# Mutating a minibinder against an Algiphilus VapC family toxin

Target, a VapC family toxin of a type II toxin-antitoxin system from Algiphilus: MKALVVDASIIIKWFIVDDEGDREQAVRLRDAIAQERLTALAPGLALYEVGNTLGRRIPEDAPLAMSALQRMPLRLCSPEPEEIERGLTLVREHGVTFYDAVYHAMALHREGQLITADRRYIDRVAATGSATLLADWSPT

Starting binder, an 89-residue minibinder: NLKAKNELITVSVKIELKEKFKDDDVRKKIDKLAKKMKKAFEKADEETSKEEIFEAAIEILKKVFPNISDDDIDEMIEIVKKEFESLFG

Co-folded model of the target and the binder:
């Protein structure tokens, strides 16, 4: 089964409700990961990005949310040297931040798929492949 | 794994209830509900059925909100039920 790389924009939707219309997809992905119906991973950076957002936006709920996240069967990985190099290529070629690019680089190097809610990132890198907008994702 | 699902249920119920109920006193009771659910679910093991976990959550909900309107308690119960059905199938 192809591994999915989830970024902070996906994980944040598990804990902060917004009006973007893709929450059903976010919940389906959350549940599939929790039920271990797919292989999911992220760079360790994800904890810091999610913690920063939850701590600022839902400070009273953030500790419980982070505890739940850390128990999820989501593999937190250190980026490999080749993934760092790929991420820097994405920065150079598409003008994205390295913080965003490292998720995509991990997906590229591991022959997986990045799932992200970030439409701006997708628009900048769409030709590269291995990235799917959350709203277009389905478990099948 | 059961511990991950139990913690996820606890936080998702807390978030969904706080999204629906904005009154500060109700939101403080939602915090109390989440703490009691977490404590109760720490005792669950792999042989504890999803129905037992759900029933425990409903019992705790009714104890935390003993004087809430019938319409509000029914809505809270439906939110808890929906999160359980989503996560446990």
């Amino acid at each position: 089964m192809k591994a999915l790389v989830v970024d902070a924009s996906i994980i944040i939707k598990w804990f902060i409700v917004d009006d973007e219309g893709d929450r059903e997809q976010a919940v389906r992905l959350r549940d599939a990961i929790a039920q271990e119906r797919l292989t999911a991973l992220a760079p360790g950076l994800a904890l810091y990005e999610v913690g920063n957002t939850l701590g600022r936006r839902i400070p009273e709920d953030a500790p419980l949310a982070m505890s739940a996240l850390q128990r999820m069967p989501l593999r937190l990985c250190s980026p490999e040297p080749e993934e760092i190099e790929r991420g820097l290529t994405l920065v150079r070629e598409h003008g994205v931040t390295f913080y965003d690019a490292v998720y995509h680089a991990m997906a590229l190097h591991r022959e997986g798929q990045l799932i992200t809610a970030d439409r701006r990132y997708i628009d900048r890198v769409a030709a590269t492949g291995s990235a799917t907008l959350l709203a277009d994702w389905s478990p099948t | 794994n059961l511990k991950a699902k139990n913690e996820l249920i606890t936080v998702s119920v807390k978030i969904e209830l706080k999204e629906k109920f904005k009154d500060d006193d109700v939101r403080k009771k939602i915090d109390k509900l989440a703490k009691k659910m977490k404590k109760a679910f720490e005792k669950a093991d792999e042989e504890t059925s999803k129905e037992e976990i759900f029933e425990a959550a409903i019992e705790i909900l009714k104890k935390v909100f003993p004087n809430i309107s019938d319409d509000d308690i029914d809505e809270m119960i439906e939110i808890v039920k929906k999160e359980f059905e989503s996560l446990f199938g």

The site combines nonpolar target residues, including Phe15, Val17, Leu64, Ala65 and Ala68, with polar and charged ones such as Arg23, Arg30, Asp31, Gln35, Asp61 and Arg71. Binder helix 1 covers most of it. Its Val11 and Ile15 meet target Phe15, its Leu8 rests against target Arg30, and its Lys14 and Lys18 form salt bridges with target Asp61. Binder helix 4 adds Glu83, Ser86 and Leu87, which reach target Arg30, Asp31 and Gln35.

All structures and outcomes described here are model predictions, not experimental findings. Each mutant is made from, and compared with, the best design so far, called the reference.

## 1. Glu52Gln

Glu52Gln leaves computed binding about where it was. Position 52 lies in binder helix 3, and neither glutamate nor glutamine keeps a steady contact with the target there. Removing a charge away from the interface probably changes little for the target. The starting design remains the reference.

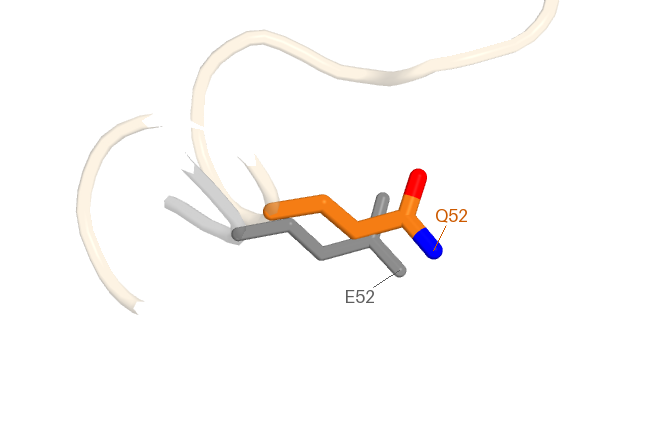
Glu52Gln, with the old side chain in gray and the new one in orange; target residues are blue in the close-ups, but none is near enough to appear here. Only one of the repeated predictions is pictured each time, with dashes for its possible hydrogen bonds; some don't hold up in repeat predictions, and the text doesn't count them.

## 2. Leu8Phe/Glu19Leu

The pair Leu8Phe/Glu19Leu is expected to hurt and is dropped. In the reference, binder Leu8 lies against target Arg30, and binder Glu19 against target Val17. The mutant cannot be placed on the target with confidence, so its contacts are unknown. A rigid ring may be too bulky at position 8, or leucine may suit position 19 poorly, but the two effects cannot be separated.

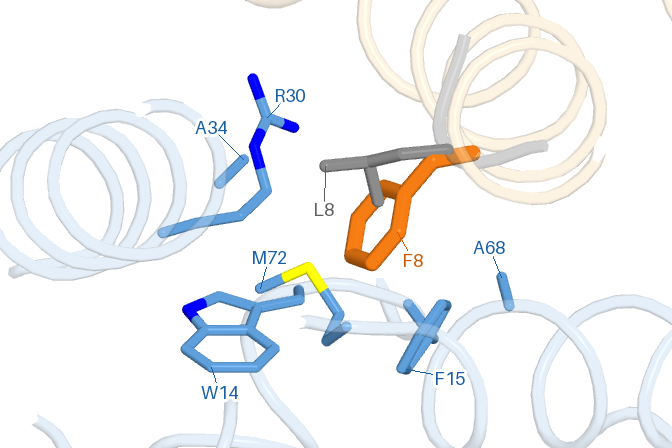
Leu8Phe among target Trp14, Phe15, Arg30, Ala34, Ala68 and Met72.

## 3. Ile15Leu

With Ile15Leu, computed binding goes up sharply. Isoleucine at this helix 1 position touches target Phe15, while leucine keeps that contact and also reaches target Ile58 and Asp61. Nearby, binder Ser12 gains a hydrogen bond to target Arg30 and binder Glu16 meets target Val17, although binder Glu7 sits less closely against target Ser67.

The two side chains have the same size and similar hydrophobicity, so shape is the likely explanation. Leucine branches farther from the backbone, which may fit this surface better, and it generally favors a helix more. This mutant becomes the reference.

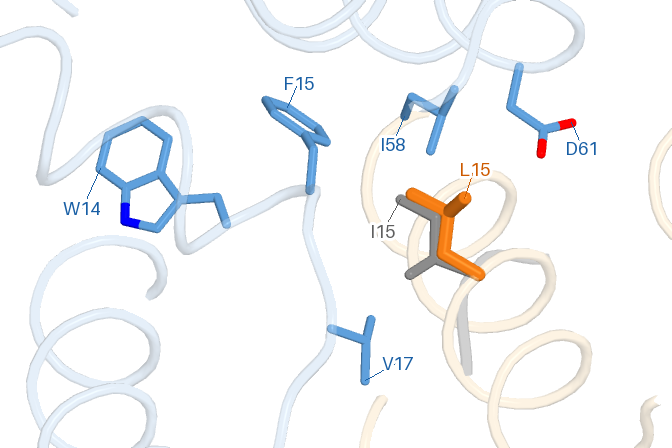
Ile15Leu with target Trp14, Phe15, Val17, Ile58 and Asp61.

## 4. Ser86Ala

Computed binding goes down with Ser86Ala. In binder helix 4, Ser86 hydrogen-bonds to target Asp31 through its side chain and to target Gln35 through its backbone. Alanine retains the backbone bond but has no hydroxyl to offer the aspartate, which plausibly accounts for the decline. Serine stays.

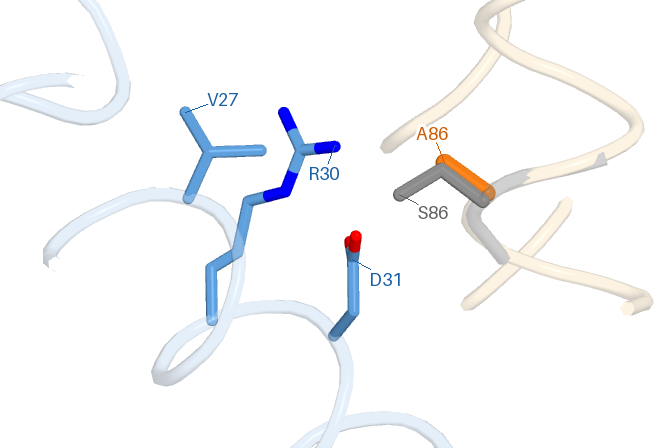
Ser86Ala beside target Val27, Arg30 and Asp31.

## 5. Glu7Leu/Glu19His

Glu7Leu/Glu19His is expected to help. Binder Glu7 forms a salt bridge with target Arg71 and hydrogen bonds to target Ser67 and the Ala68 backbone. Leucine gives up these polar interactions and simply lies against the same residues. Farther along helix 1, Glu19 only touches target Val17, whereas His19 fits against target Val17 and Asp18 and hydrogen-bonds to the Val17 backbone and to target Asp19. Binder Lys38 also comes into contact with target Leu64, while the bond from binder Ser12 to target Arg30 disappears.

Histidine may suit this acidic target loop better than a negative glutamate does, and leucine may cover its patch well enough to offset the lost bonds. Neither mutation can be credited alone. Both are carried into the new reference.

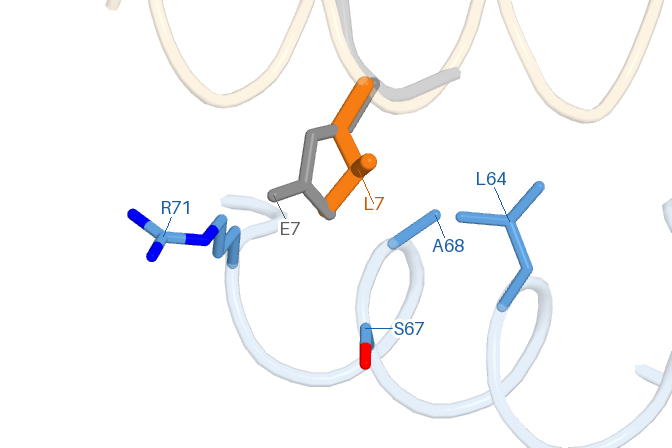
Glu7Leu with target Leu64, Ser67, Ala68 and Arg71.

## 6. Lys18Asn

Lys18Asn sends computed binding down. Binder Lys18 lies along target Asp61 and forms a salt bridge with it, but the shorter, neutral asparagine hardly reaches that residue. Binder His19 also loses its bond to the target Val17 backbone. Binder Leu8 picks up contacts with target Phe15 and Ala68, apparently too little to compensate. The lysine's length and charge probably matter, and it is kept.

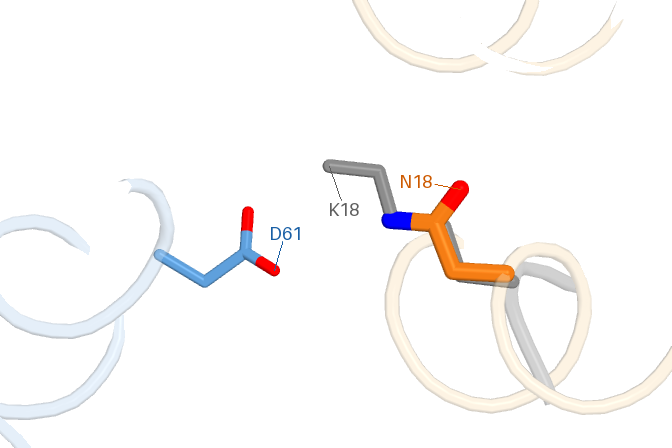
Lys18Asn opposite target Asp61.

## 7. His19Phe/Leu87His

Together, His19Phe/Leu87His are expected to hurt badly, and the reference stands. Binder His19 normally bonds to the target loop at Val17 and Asp19, while binder Leu87 leans on target Asp31 and makes a backbone hydrogen bond to target Gln35. No reliable bound arrangement emerges for the mutant. Phenylalanine cannot make histidine's side-chain hydrogen bonds, which is one possible cause, but the helix 4 mutation may contribute too.

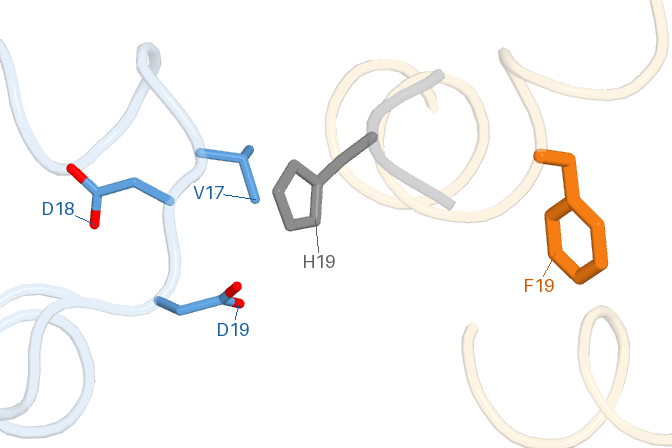
His19Phe, laid onto the earlier design's pose, with target Val17, Asp18 and Asp19.

## 8. Leu87Thr

Computed binding is essentially unchanged by Leu87Thr. Threonine loses the leucine's contact with target Asp31 but preserves the backbone hydrogen bond to target Gln35. Elsewhere, binder Ser12 regains its bond to target Arg30, and binder Lys5 no longer touches target Gln35. Either the leucine side chain contributes little or these changes cancel out. The reference keeps Leu87.

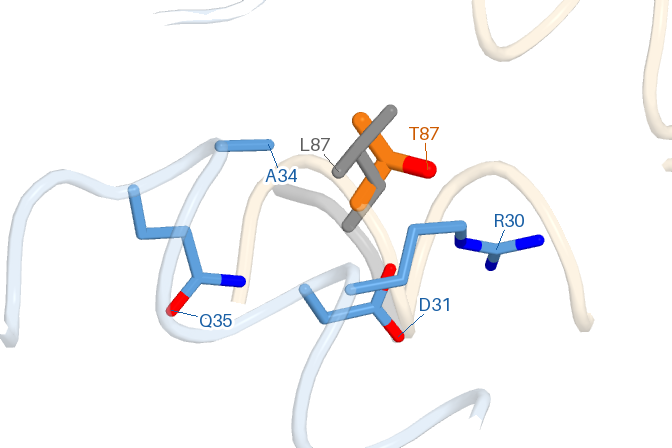
Leu87Thr near target Arg30, Asp31, Ala34 and Gln35.

## 9. Leu8Ala

Under Leu8Ala, computed binding goes down steeply. Binder Leu8 sits against target Arg30 and Met72 in the reference, and with alanine the binder's placement becomes uncertain. A methyl group probably leaves a gap where leucine meets the methionine and the arginine's hydrocarbon stem. The mutation is discarded.

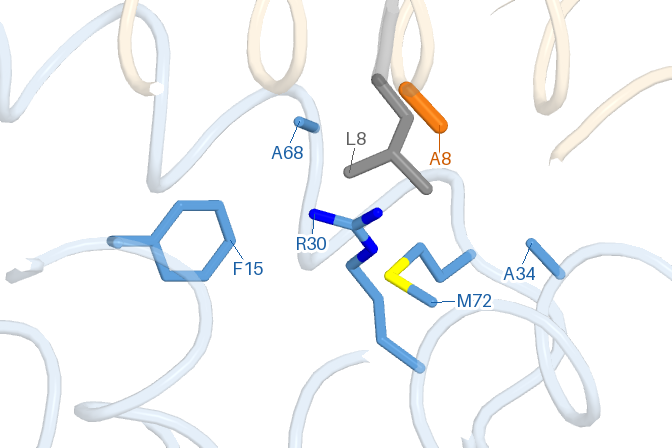
Leu8Ala among target Phe15, Arg30, Ala34, Ala68 and Met72.

## 10. Leu15His

Leu15His is expected to hurt greatly and is not adopted. Binder Leu15 contacts target Phe15 and Asp61 in the current reference, while the histidine mutant has no trustworthy pose from which to read contacts. A flat, polar ring is probably a poor substitute for a branched hydrocarbon next to the target's phenylalanine.

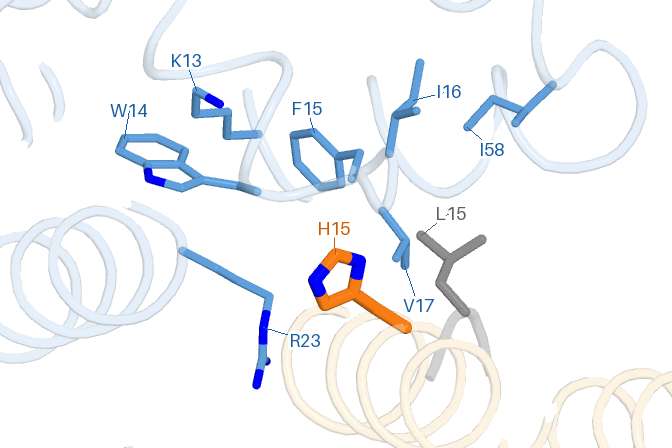
Leu15His with nearby target residues, including Trp14, Phe15, Val17, Arg23 and Ile58.

## 11. Ala4Ile/Ser86His

Computed binding goes down for Ala4Ile/Ser86His. Binder Ala4 touches target Arg71, and isoleucine extends that contact to target Pro73. Binder His86 keeps the backbone bond to target Gln35 but lacks the serine's bond to target Asp31. In helix 1, Leu7 also loses contact with target Ser67, and Leu8 with target Arg30.

The missing bond to the aspartate echoes Ser86Ala, though added bulk at position 4 could also be nudging helix 1. Neither mutation is kept.

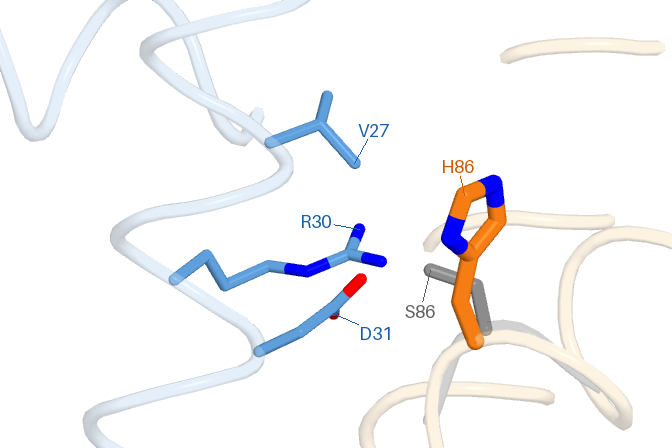
Ser86His beside target Val27, Arg30 and Asp31.

## 12. Leu87His

On its own, Leu87His is expected to hurt. Histidine forms a hydrogen bond to target Arg30, as does binder Ser12, but the leucine's contact with target Asp31 and its backbone bond to target Gln35 are gone. Threonine keeps that backbone bond and is tolerated, so its loss may be what matters. The decline is smaller than for His19Phe/Leu87His, suggesting that His19Phe adds damage in that pair. The reference is unchanged.

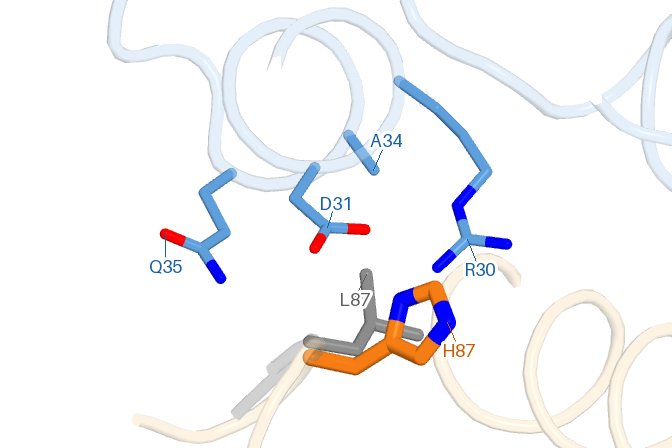
Leu87His near target Arg30, Asp31, Ala34 and Gln35.

## 13. Leu15Tyr/Leu87His

Leu15Tyr/Leu87His takes computed binding far down and is set aside. The mutations replace the leucine that meets target Phe15 and Asp61 and the one that meets target Asp31 and Gln35. The resulting complex is too uncertain to interpret. Because Leu87His alone costs less, tyrosine probably carries a penalty of its own, perhaps by being too large for position 15.

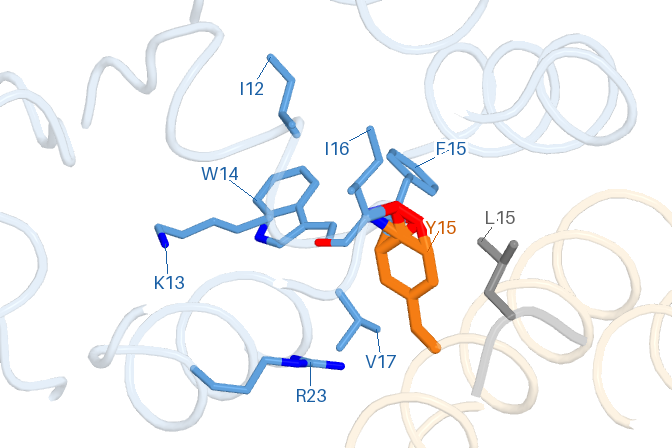
Leu15Tyr with target residues Ile12 through Val17 and Arg23.

## 14. Leu15Lys

Leu15Lys is expected to hurt severely. Like leucine, lysine touches target Phe15, but it trades target Asp61 for Val17, hydrogen-bonds to the target Trp14 backbone and brings its positive charge near target Arg30. Its neighbors loosen: binder Val11 leaves target Ala65, binder Glu16 leaves target Val17, and binder Lys18 no longer lies closely along target Asp61.

Repulsion and the cost of putting a charge in a nonpolar spot probably outweigh the new hydrogen bond. Leu15 is retained.

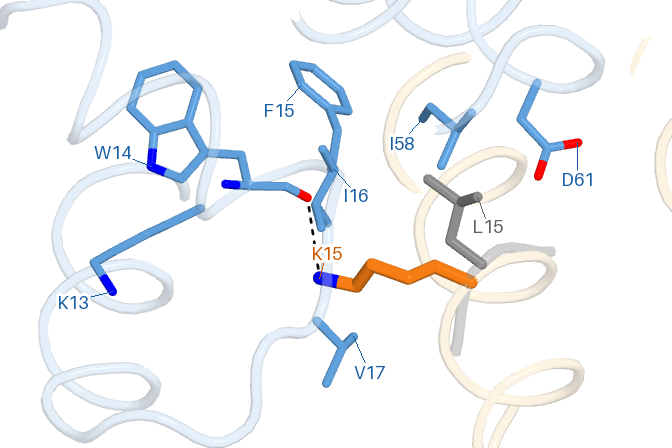
Leu15Lys with target residues Lys13 through Val17, Ile58 and Asp61.

## 15. Lys5Asn

Computed binding goes up with Lys5Asn. Near the start of binder helix 1, lysine rests against target Gln35, whereas asparagine hydrogen-bonds to the backbone of target Ala34. Binder Leu8 gains contacts with target Phe15 and Ala68, and binder Ser12 bonds to target Arg30, while binder Ala4 draws away from target Arg71.

The short amide may anchor this end of the helix and let it seat more snugly. This mutant is the new reference.

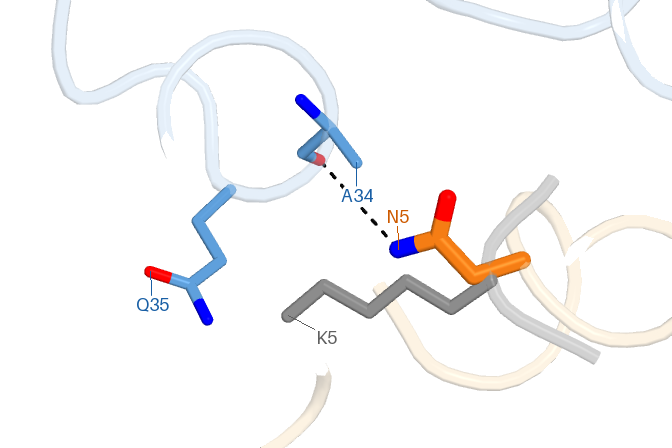
Lys5Asn next to target Ala34 and Gln35.

## 16. Ser86Ala

Made in the reference that carries Asn5, Ser86Ala is again expected to hurt. The serine's hydrogen bond to target Asp31 is lost. The backbone bond to target Gln35 passes from binder Leu87 to Ala86, and Leu87 now touches target Arg30. Binder Asn5 also loses its bond to target Ala34, which suggests that a change in helix 4 can disturb helix 1. Serine is kept.

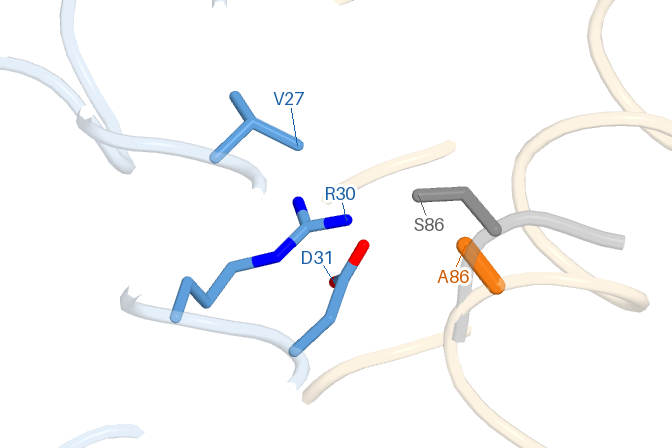
Ser86Ala with target Val27, Arg30 and Asp31.

## 17. Ala4Val/Lys18Arg

With Ala4Val/Lys18Arg, computed binding goes down a long way. Binder Ala4 only grazes target Arg71, and valine makes similarly faint contact with target Arg71 and Pro73. Binder Arg18 remains positive, yet it scarcely meets target Asp61 and does not reproduce the lysine's salt bridge. The bond from binder Asn5 to target Ala34 is lost as well.

Charge alone may be insufficient at position 18, but the large drop cannot be assigned to either mutation. Both are rejected.

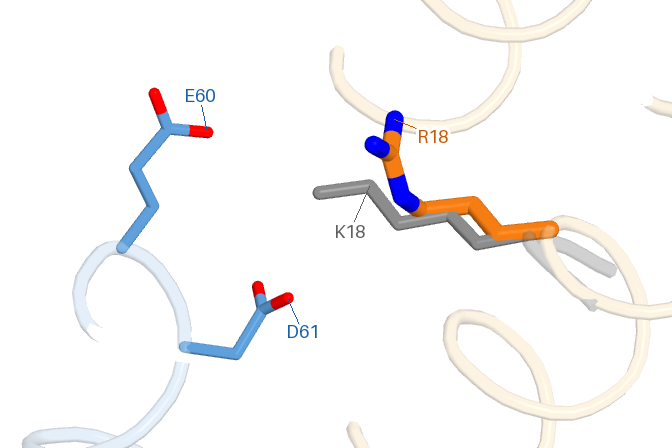
Lys18Arg opposite target Glu60 and Asp61.

## 18. Ser86His

Ser86His by itself is expected to hurt. Histidine reaches target Val27 and makes a backbone bond to target Gln35, but it forfeits the serine's bond to target Asp31. Binder Asn5 again lets go of target Ala34. Since both a smaller and a larger replacement fare worse, the serine hydroxyl's pairing with the aspartate is the likely common factor. The reference stays as it is.

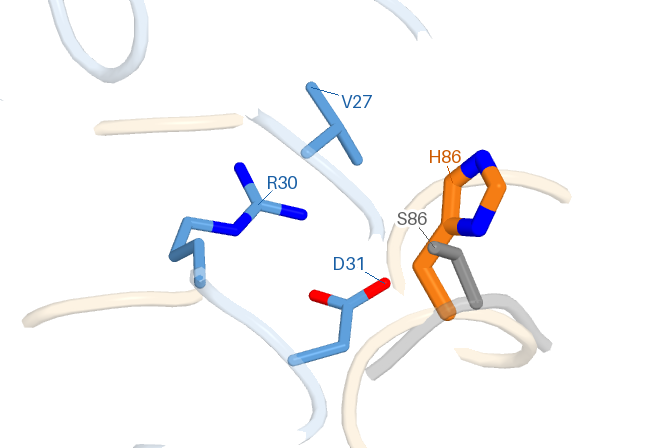
Ser86His with target Val27, Arg30 and Asp31.

## The final design

The best design carries Lys5Asn/Glu7Leu/Ile15Leu/Glu19His, all in helix 1. Its computed binding is far above that of the starting design, and its interface is predicted with confidence.

Final sequence: NLKANNLLITVSVKLELKHKFKDDDVRKKIDKLAKKMKKAFEKADEETSKEEIFEAAIEILKKVFPNISDDDIDEMIEIVKKEFESLFG

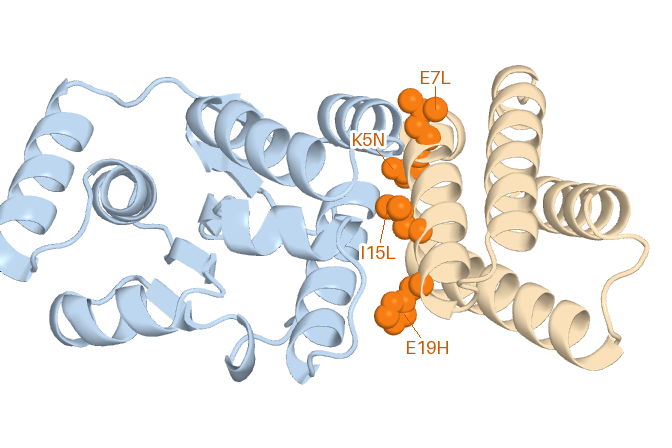
The whole final complex, with the target in pale blue, the binder in pale orange and the side chains that differ from the start as orange spheres.

## What this target wants from a binder

The predictions favor a helix with an aliphatic face, formed here by binder Leu7, Leu8, Val11 and Leu15, laid over target Phe15, Leu64, Ala65, Ala68 and Met72. Position 15 is especially selective, with leucine far ahead of isoleucine, histidine and lysine. Position 8 appears to need more bulk than alanine provides.

Around that face, they favor well-placed polar groups: binder Asn5 for the target Ala34 backbone, binder Lys18 for target Asp61, and binder Ser86 for target Asp31. Binder His19 appears to suit the target's acidic loop, although its benefit is seen only together with Leu7. Salt bridges from binder Lys14, Glu16 and Glu83 to target Asp61, Arg23 and Arg30, respectively, also line the modelled interface but are not tested by mutation. Binder position 87 accepts leucine or threonine, both of which preserve the backbone bond to target Gln35.

The predictions disfavor charge or rings at binder position 15, histidine at 87, and replacements that break the polar pairings at 18 and 86. Larger residues at position 4, phenylalanine at 8 and nonpolar residues at 19 also look unpromising, though that evidence comes only from double mutants.